Computed substitutions in a two-helix minibinder against a head-tail adaptor protein

The target is a head-tail adaptor protein from Sphingosinicella, possibly one domain of it. Proteins of this family help join the head of a phage to its tail.

Target sequence: MSGEMAGALKERIAIGVSGAGDAAGAAGDPVFGVPVWASVESEPPAMGARGERLAAPARYTIVMRGEASAKVGDRLQWRGERLTVIAVTRDPLRPDRILLRAEARP

The starting design is an 80-residue minibinder that lays two helices and the loop after them against the target.

Starting design sequence: MREFTPAEREVIRDYRAVLREQARSKGVSLEILLRYAEPAFRNGVANQPGLSEEGKRALIEEYKRMRRRYVAALKRKAAA

Predicted structure:
């Protein structure tokens, strides 16, 4: 990981594993592991055609090291918030990072 | 027997904090969480910078020791 990216990853995010529920008998809630380093940026609130604020969940753009294993539907825990990954982008020209888009979902 | 490196100790410390918070928020024992958390723990360890392969293996073994310790502690409470 470049020193430039390492300095930018200042947040801790725990990634939940839906397969942890295959450990038979856990409630449908995910179980979280060791937090990983990430950057987190809030996305602007959604606005309607007339400029009104839409009642939509908060969304975040998240960057992690490219080794991170996260998929659409995975649950994240960040600063007491529960998020769901809604998009994953891997740029082949920047294999050292993975970009996630996540949405607040309690 | 092997001493943990500072990076490995940080992982253990961070995980214990996550574990305690999950136990509180879910209203379940640490033993129950540790019974089911190994895949999530392994995923997090794989994503930590500054760990050797030996260090990753040592952390997995420490996870298993934690799990055994909480089972043993639960048995002592139940017997009391």
């Amino acid at each position: 990981m470049s020193g430039e990216m390492a300095g930018a990853l200042k947040e801790r995010i725990a990634i939940g594993v839906s397969g942890a529920g295959d450990a038979a008998g856990a409630a449908g809630d995910p179980v979280f592991g060791v937090p990983v380093w990430a950057s987190v940026e809030s996305e602007p609130p959604a606005m309607g055609a007339r400029g009104e604020r839409l009642a939509a969940p908060a969304r975040y753009t998240i960057v992690m090291r490219g080794e991170a294993s996260a998929k659409v539907g995975d649950r994240l825990q960040w600063r007491g918030e529960r998020l769901t990954v809604i998009a994953v982008t891997r740029d082949p020209l920047r294999p050292d990072r993975i970009l996630l888009r996540a949405e607040a979902r309690p | 027997m092997r001493e943990f490196t500072p990076a490995e100790r940080e992982v253990i410390r961070d995980y214990r904090a996550v574990l305690r918070e999950q136990a509180r928020s879910k209203g379940v024992s640490l033993e129950i969480l540790l019974r089911y958390a190994e895949p999530a723990f392994r995923n997090g360890v794989a994503n930590q910078p500054g760990l050797s392969e030996e260090g990753k293996r040592a952390l997995i073994e420490e996870y298993k020791r934690m799990r055994r310790r909480y089972v043993a502690a639960l048995k002592r409470k139940a017997a009391a």

The centre of the site is an apolar stretch of target loop, Val31 to Pro35. From helix 1 of the binder, Val11 and Tyr15 rest on Val34, Tyr15 also covers Gly33, and Val18 sits against Phe32 and Pro35. Charged and polar groups flank this patch: Asp14 forms a salt bridge with target Arg12, Gln22 hydrogen-bonds through its side chain to the backbone of Phe32, and Lys26 pairs with Asp29 and reaches the backbone of Pro30. From helix 2, Tyr36 lies on Ala23 and Ala24, Ala40 on Val17, Phe41 on Val34, and Asn47 on Val36 and Ala68. In the loop that follows, Gln48 hydrogen-bonds to the backbone of Pro35 and Pro49 covers Trp37. Each new design is compared with the best one so far, called the parent. All structures and outcomes here are computed, and no experiment has yet tested them.

It seems that the Tyr15 to Leu variant binds the target more strongly than the parent, by prediction, and it becomes the new parent. Tyr15, on helix 1, covers Gly33 and Val34; Leu15 keeps only Val34, and nearby Val18 loses its hold on Pro35. The contacts therefore do not explain the gain. One possible reason is that a purely hydrocarbon side chain suits apolar Val34 better than one carrying a hydroxyl.

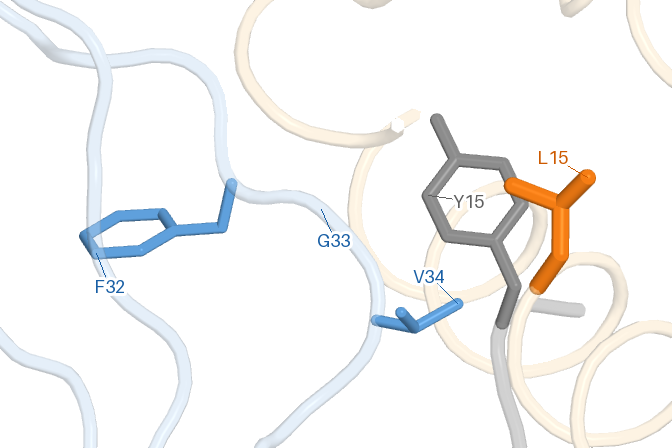
Tyr15 to Leu beside target residues Phe32, Gly33 and Val34, with the old side chain in gray, the new one in orange and the target in blue. Only one of the repeated predictions is pictured each time, with dashes for its possible hydrogen bonds; the discussion ignores those that don't recur across predictions.

Under the paired substitutions Glu10 to Ser and Val28 to Ala, the predicted affinity of this binder moves downward, and the parent stays. Glu10, on helix 1, has only a light touch on target Arg12, and Val28, in the loop between the helices, a light touch on Ala24. Neither new side chain is placed reliably by the model. Both replacements are smaller, and Ser10 also lacks the charge that could attract Arg12, but the pair does not show which change matters.

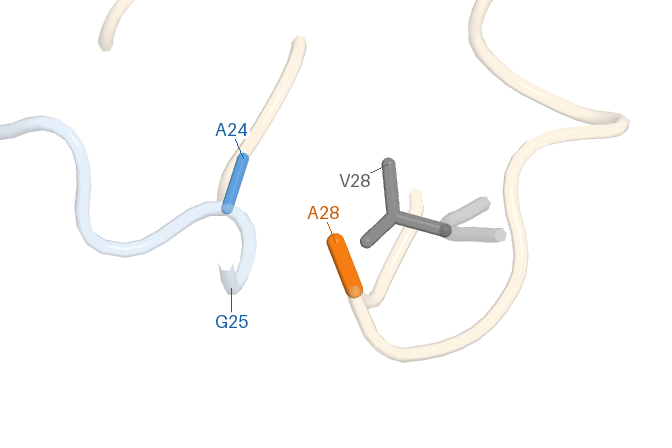
Val28 to Ala near target residues Ala24 and Gly25, with the variant laid onto the earlier design's pose.

Lys26 to Phe, applied to this binder, is predicted to yield a looser binder of the target, so the parent is kept. Lys26, near the end of helix 1, forms a salt bridge with target Asp29 and a side-chain hydrogen bond to the backbone of Pro30. The model gives no trustworthy position for Phe26. The likely reason for the loss is that an uncharged aromatic ring cannot pair with the acid at Asp29.

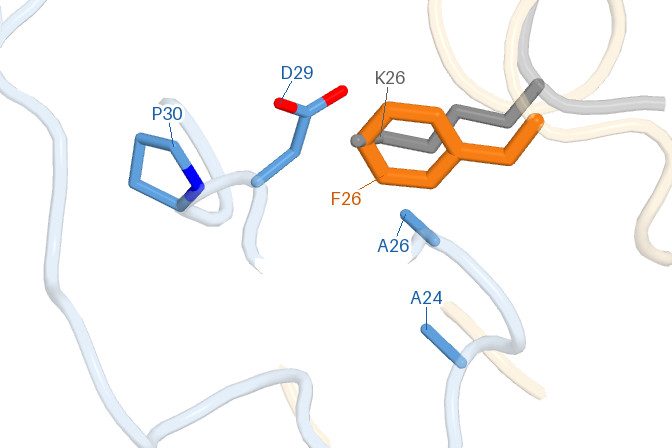
Lys26 to Phe near target residues Ala24, Ala26, Asp29 and Pro30.

In our computational screen, the substitution Ile32 to Met is predicted to leave binding essentially unchanged, and the parent is retained. Residue 32 is on helix 2, where Ile32 lies against target Ala24 and Met32 shifts to neighbouring Ala23. Both side chains are apolar and both meet a small alanine, which probably makes them interchangeable here.

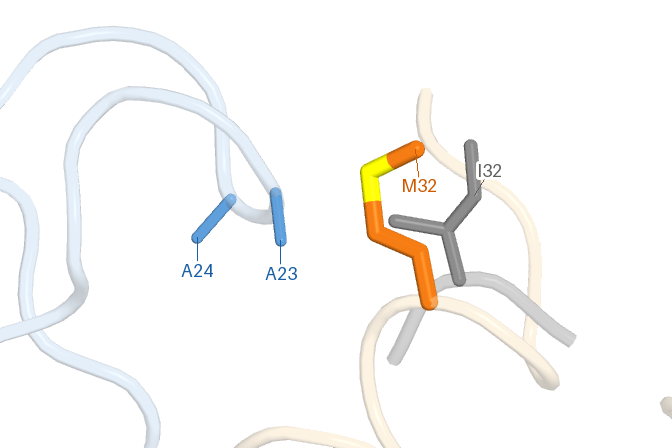
Ile32 to Met near target residues Ala23 and Ala24.

It seems that the Leu33 to Val variant binds the target about as strongly as the parent, again by prediction, and the parent is not replaced. Leu33, also on helix 2, has no lasting contact with the target. Val33 grazes Val31, and Val18 regains its contact with Pro35. A position that contributes so little contact probably has little to lose or gain from a modest change in size.

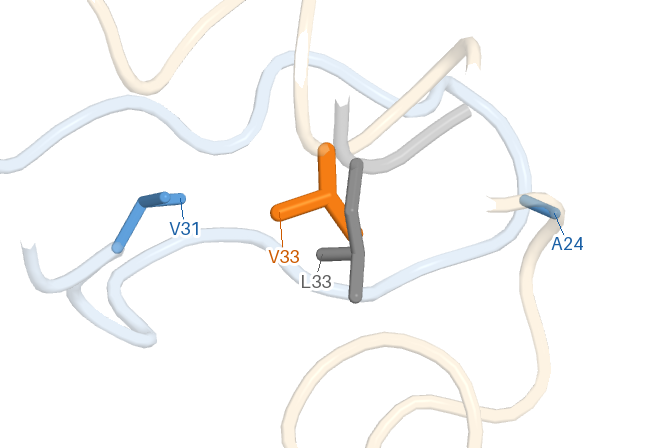
Leu33 to Val near target residues Ala24 and Val31.

Under Asn43 to Arg, the predicted affinity of this binder moves upward, and this design becomes the parent. Asn43, on helix 2, makes a side-chain hydrogen bond to the backbone of target Ser69. Arg43 keeps that bond, lies against Ile15 and adds a salt bridge with Asp74, although it also comes close to the like charge of Lys71. The new attraction to Asp74 probably outweighs that repulsion. Elsewhere, Ile32 now also meets Ala23, and Lys26 comes near target Arg82, another like charge.

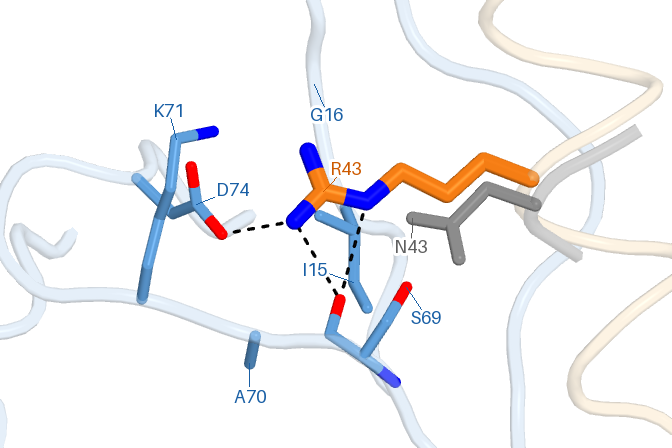
Asn43 to Arg near target residues Ile15, Gly16, Ser69, Ala70, Lys71 and Asp74.

Val18 to Asn together with Tyr36 to Trp, applied to this binder, is predicted to yield a much looser binder of the target, and the parent stands. Val18, on helix 1, lightly touches Phe32, Gly33 and Val34; Asn18 still grazes the first two but not Val34. On helix 2, Tyr36 covers Ala20 and Ala23, whereas Trp36 moves to Gly21, and Ile32 loses Ala23. A polar amide is probably a poor match for the apolar loop, but the two effects cannot be separated.

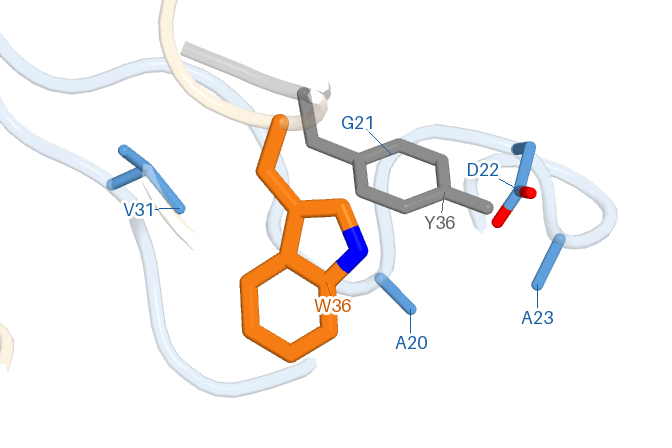
Tyr36 to Trp near target residues Ala20, Gly21, Asp22, Ala23 and Val31.

In our computational screen, Val45 to Ile is predicted to leave binding essentially unchanged, so the parent carries on. Val45, on helix 2, only grazes target Val34, and Ile45 does the same. Around it, Arg43 gains a hydrogen bond to the backbone of Gly16 while Ile32 loses Ala23. One extra carbon on an already apolar side chain probably matters little at so slight a contact.

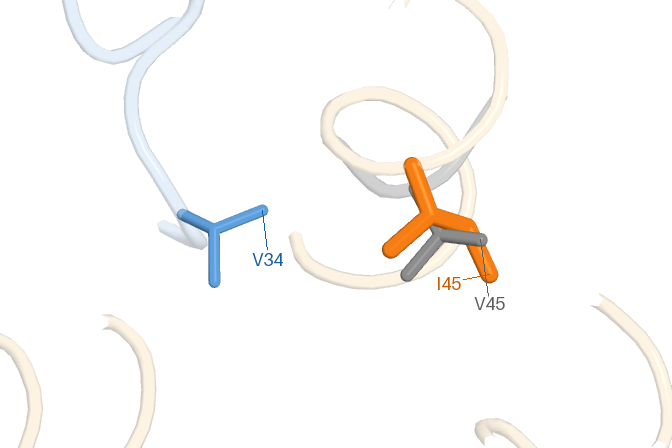
Val45 to Ile near target residue Val34.

It seems that the Ala37 to Ile variant binds the target much less strongly than the parent, according to the prediction, and it is set aside. Ala37, on helix 2, has only a slight contact with target Val31, and the model cannot place Ile37 with confidence. Since both residues are apolar, size is the likelier problem: the helix may lie too close to the target here for a bulkier side chain.

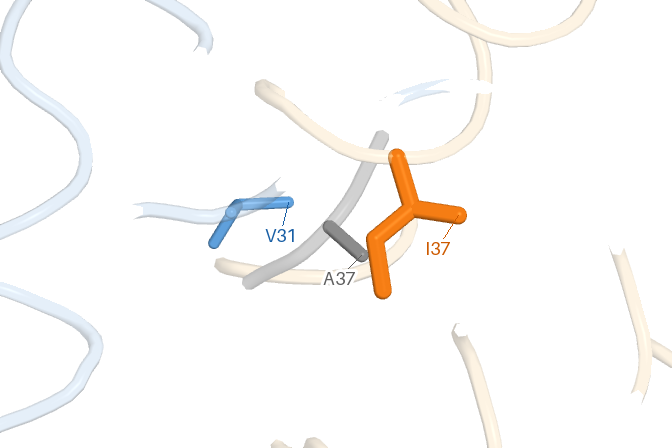
Ala37 to Ile near target residue Val31.

Under Glu10 to Trp and Gln22 to Phe together, the predicted affinity of this binder moves sharply downward, and the parent is unchanged. Glu10 now grazes target Trp37, while Gln22, on helix 1, lies against Phe32 and hydrogen-bonds to its backbone. Neither replacement has a dependable position. Phe22 has no polar group with which to make the glutamine's hydrogen bond, a plausible cause of the loss, though Trp10 may contribute too.

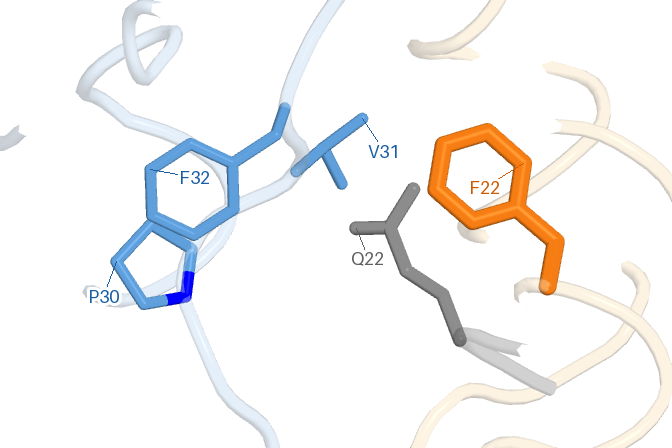
Gln22 to Phe near target residues Pro30, Val31 and Phe32.

Glu10 to Asp with Val11 to Trp, applied to this binder, is predicted to yield a much looser binder of the target, and the parent remains. Asp10 loses the faint contact with Trp37. Trp11, on helix 1, still rests on Val34 as Val11 did, yet Ile32 and Tyr36 on the other helix both lose Ala23. A large ring at position 11 may disturb how the helices settle, but the pair leaves this unproven.

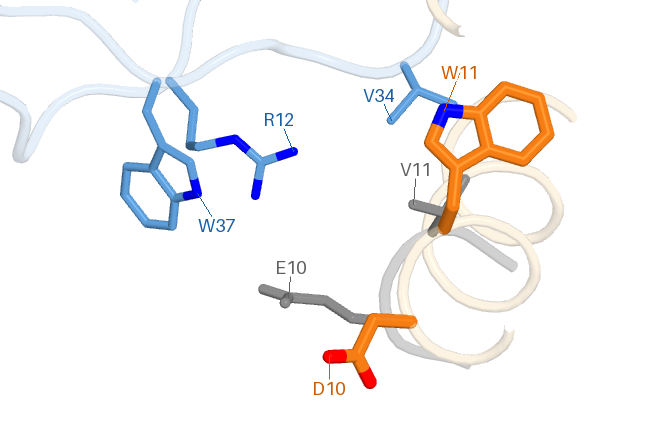
Val11 to Trp and Glu10 to Asp near target residues Arg12, Val34 and Trp37.

In our computational screen, Ala40 to Asp is predicted to weaken binding greatly, and the parent is kept. Ala40, on helix 2, sits against target Val17 and Phe32, both apolar. Asp40 has no reliable placement in the model. The probable reason is that a negative charge is costly to bury against apolar side chains.

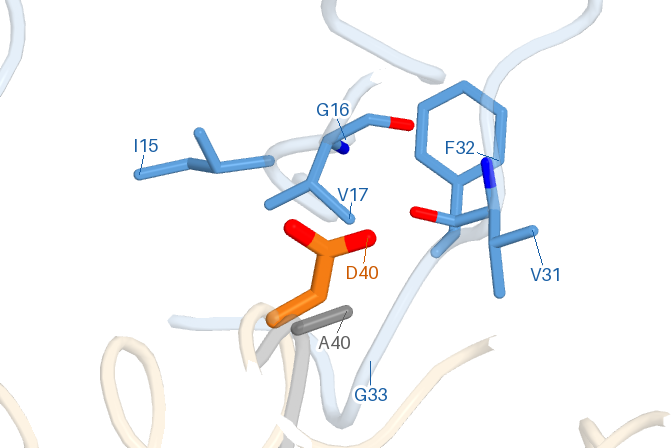
Ala40 to Asp near target residues Ile15, Gly16, Val17, Val31, Phe32 and Gly33, with the variant laid onto the earlier design's pose.

It seems that the Glu10 to Arg variant binds the target about as strongly as the parent, as far as the model can tell, and the parent stays in place. Arg10 gives up the light touch on Trp37 and makes no steady contact of its own. Even a reversal of charge is tolerated, which suggests that this position lies at the margin of the interface.

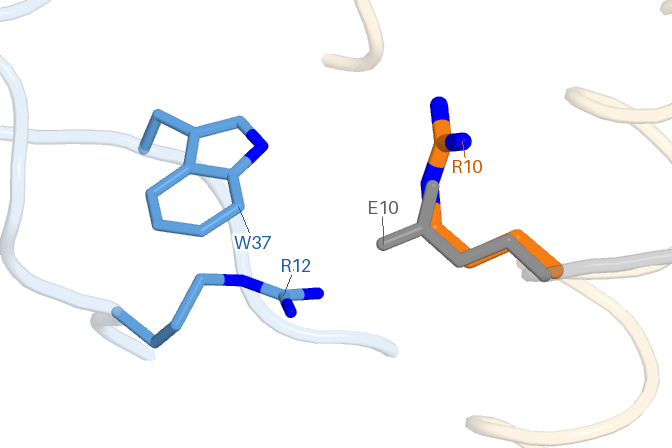
Glu10 to Arg near target residues Arg12 and Trp37.

Under Asp14 to Phe and Gln22 to Tyr together, the predicted affinity of this binder moves sharply downward, and the parent holds. Asp14, on helix 1, pairs with target Arg12 and touches Val34, and Gln22 again holds the backbone of Phe32. Neither aromatic replacement is positioned with confidence. Phe14 cannot form a salt bridge with Arg12, which probably hurts, but the share owed to Tyr22 is unknown.

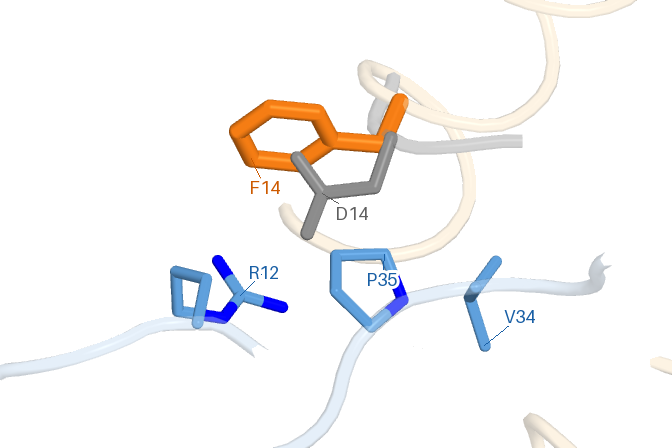
Asp14 to Phe near target residues Arg12, Val34 and Pro35, with the variant laid onto the earlier design's pose.

Val11 to Ala, applied to this binder, is predicted to yield a looser binder of the target, and the parent is retained. Val11 rests on Val34, while Ala11 only grazes it. Tyr36 gains Gly21 and Ala40 gains Val31, evidently without making up the difference. The smaller side chain probably leaves Val34 less well covered.

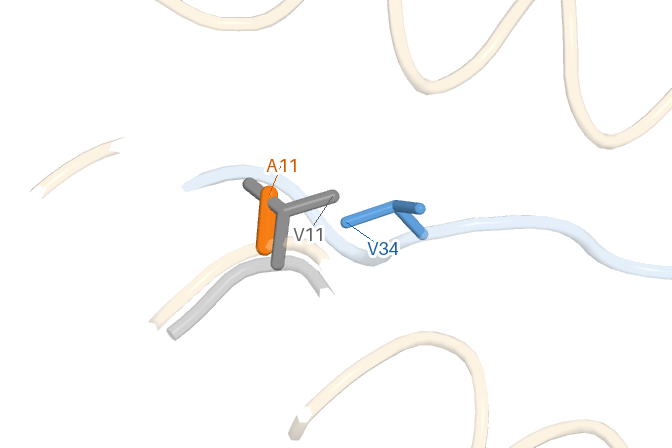
Val11 to Ala near target residue Val34.

In our computational screen, Phe41 to Leu is predicted to leave binding essentially unchanged, and the parent is not replaced. Phe41, on helix 2, lies on Val34; Leu41 touches Val34 and Gly33 only lightly, while Ala40 gains Val31. Both side chains are apolar, so an aromatic ring is probably not essential here.

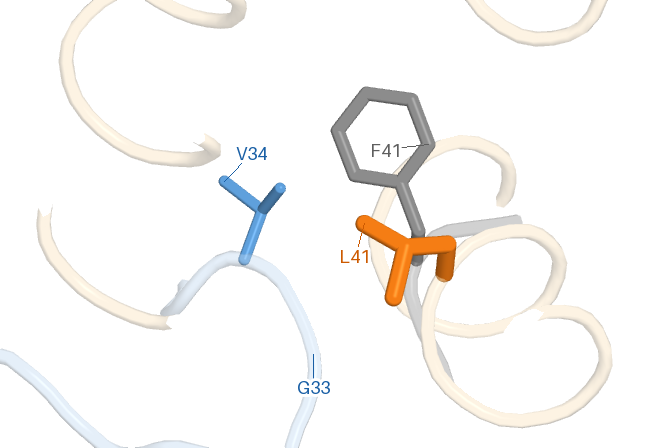
Phe41 to Leu near target residues Gly33 and Val34.

It seems that the Val28 to Ala variant binds the target much less strongly than the parent, by prediction, and the parent continues. Now tested alone, the substitution removes a side chain that only grazes Ala23, and Ala28 is not placed reliably. So slight a contact does not account for so large a loss; the valine may also help hold the loop between the helices in shape.

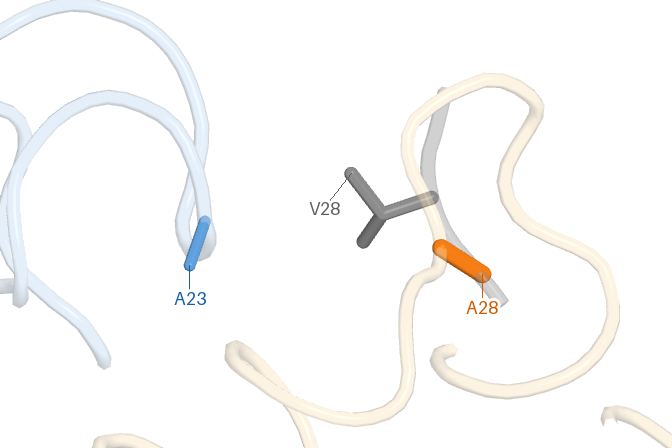
Val28 to Ala near target residue Ala23, with the variant laid onto the earlier design's pose.

Under Val28 to Gln and Arg43 to Asn together, the predicted affinity of this binder moves sharply downward, and the parent is unchanged. The second substitution restores the original residue at position 43 and removes the charge that pairs with Asp74. Neither new side chain has a trusted position. Losing that salt bridge probably costs binding, but the polar Gln28 may cost some as well.

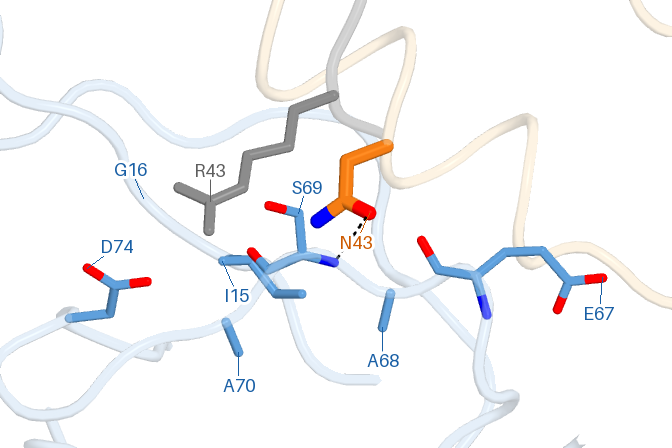
Arg43 to Asn near target residues Ile15, Gly16, Glu67, Ala68, Ser69, Ala70 and Asp74.

Asp14 to Glu with Asn47 to Ala, applied to this binder, is predicted to yield a much tighter binder of the target, and this design becomes the parent. Glu14 keeps the salt bridge with Arg12 but not the contact with Val34. On helix 2, Asn47 lies on Val36 and Ala68 and hydrogen-bonds to the backbone of Ser69. Ala47 keeps both apolar contacts, loses that bond, and its own backbone now hydrogen-bonds to Arg65. Alanine may suit the apolar surroundings better, but the gain cannot be assigned to either substitution.

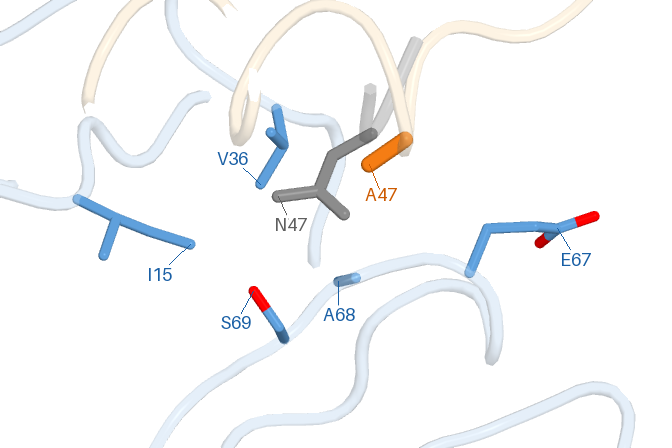
Asn47 to Ala near target residues Ile15, Val36, Glu67, Ala68 and Ser69.

This last design is the best overall. It differs from the starting design by Asp14 to Glu, Tyr15 to Leu, Asn43 to Arg and Asn47 to Ala, and is predicted to bind far more strongly.

Final design sequence: MREFTPAEREVIRELRAVLREQARSKGVSLEILLRYAEPAFRRGVAAQPGLSEEGKRALIEEYKRMRRRYVAALKRKAAA

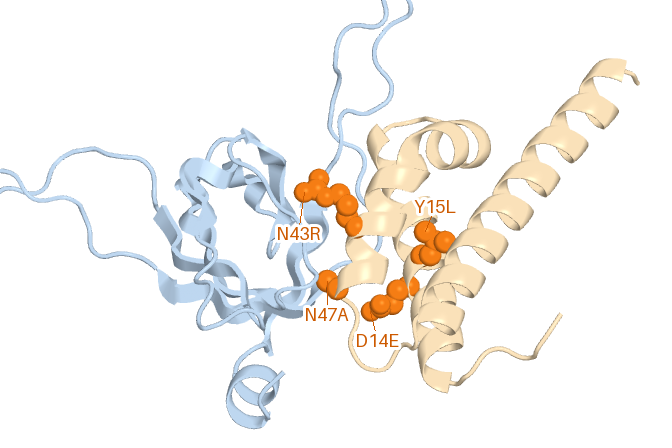
The whole final complex, with the target in pale blue, the binder in pale orange and the side chains that differ from the starting design as orange spheres.

Taken together, the predictions favor a binder that covers the target's apolar loop with fitted hydrocarbon side chains and answers the charges around it. Against Val34, position 11 favors valine over alanine, with tryptophan doubtful because it was tried only in a pair; leucine does well at 15, and phenylalanine or leucine serves at 41. Positions 37 and 40 favor alanine, since a larger side chain at the first and a charge at the second are both predicted to be costly. At the rim, an acid at 14 meets Arg12, lysine at 26 meets Asp29, and arginine at 43 meets Asp74. Glutamine at 22 is worth keeping for its bond to the backbone of Phe32, although both aromatic replacements were tested only alongside other changes. Valine at 28 also seems worth keeping, for reasons its contacts do not reveal. Alanine at 47 and glutamate at 14 are promising as a pair, not yet individually. Positions 10, 32, 33 and 45 each tolerate at least one substitution and offer room for other needs. The main things to avoid are charge buried against the apolar loop, bulk where the helix runs close, and the loss of a charged partner at the rim.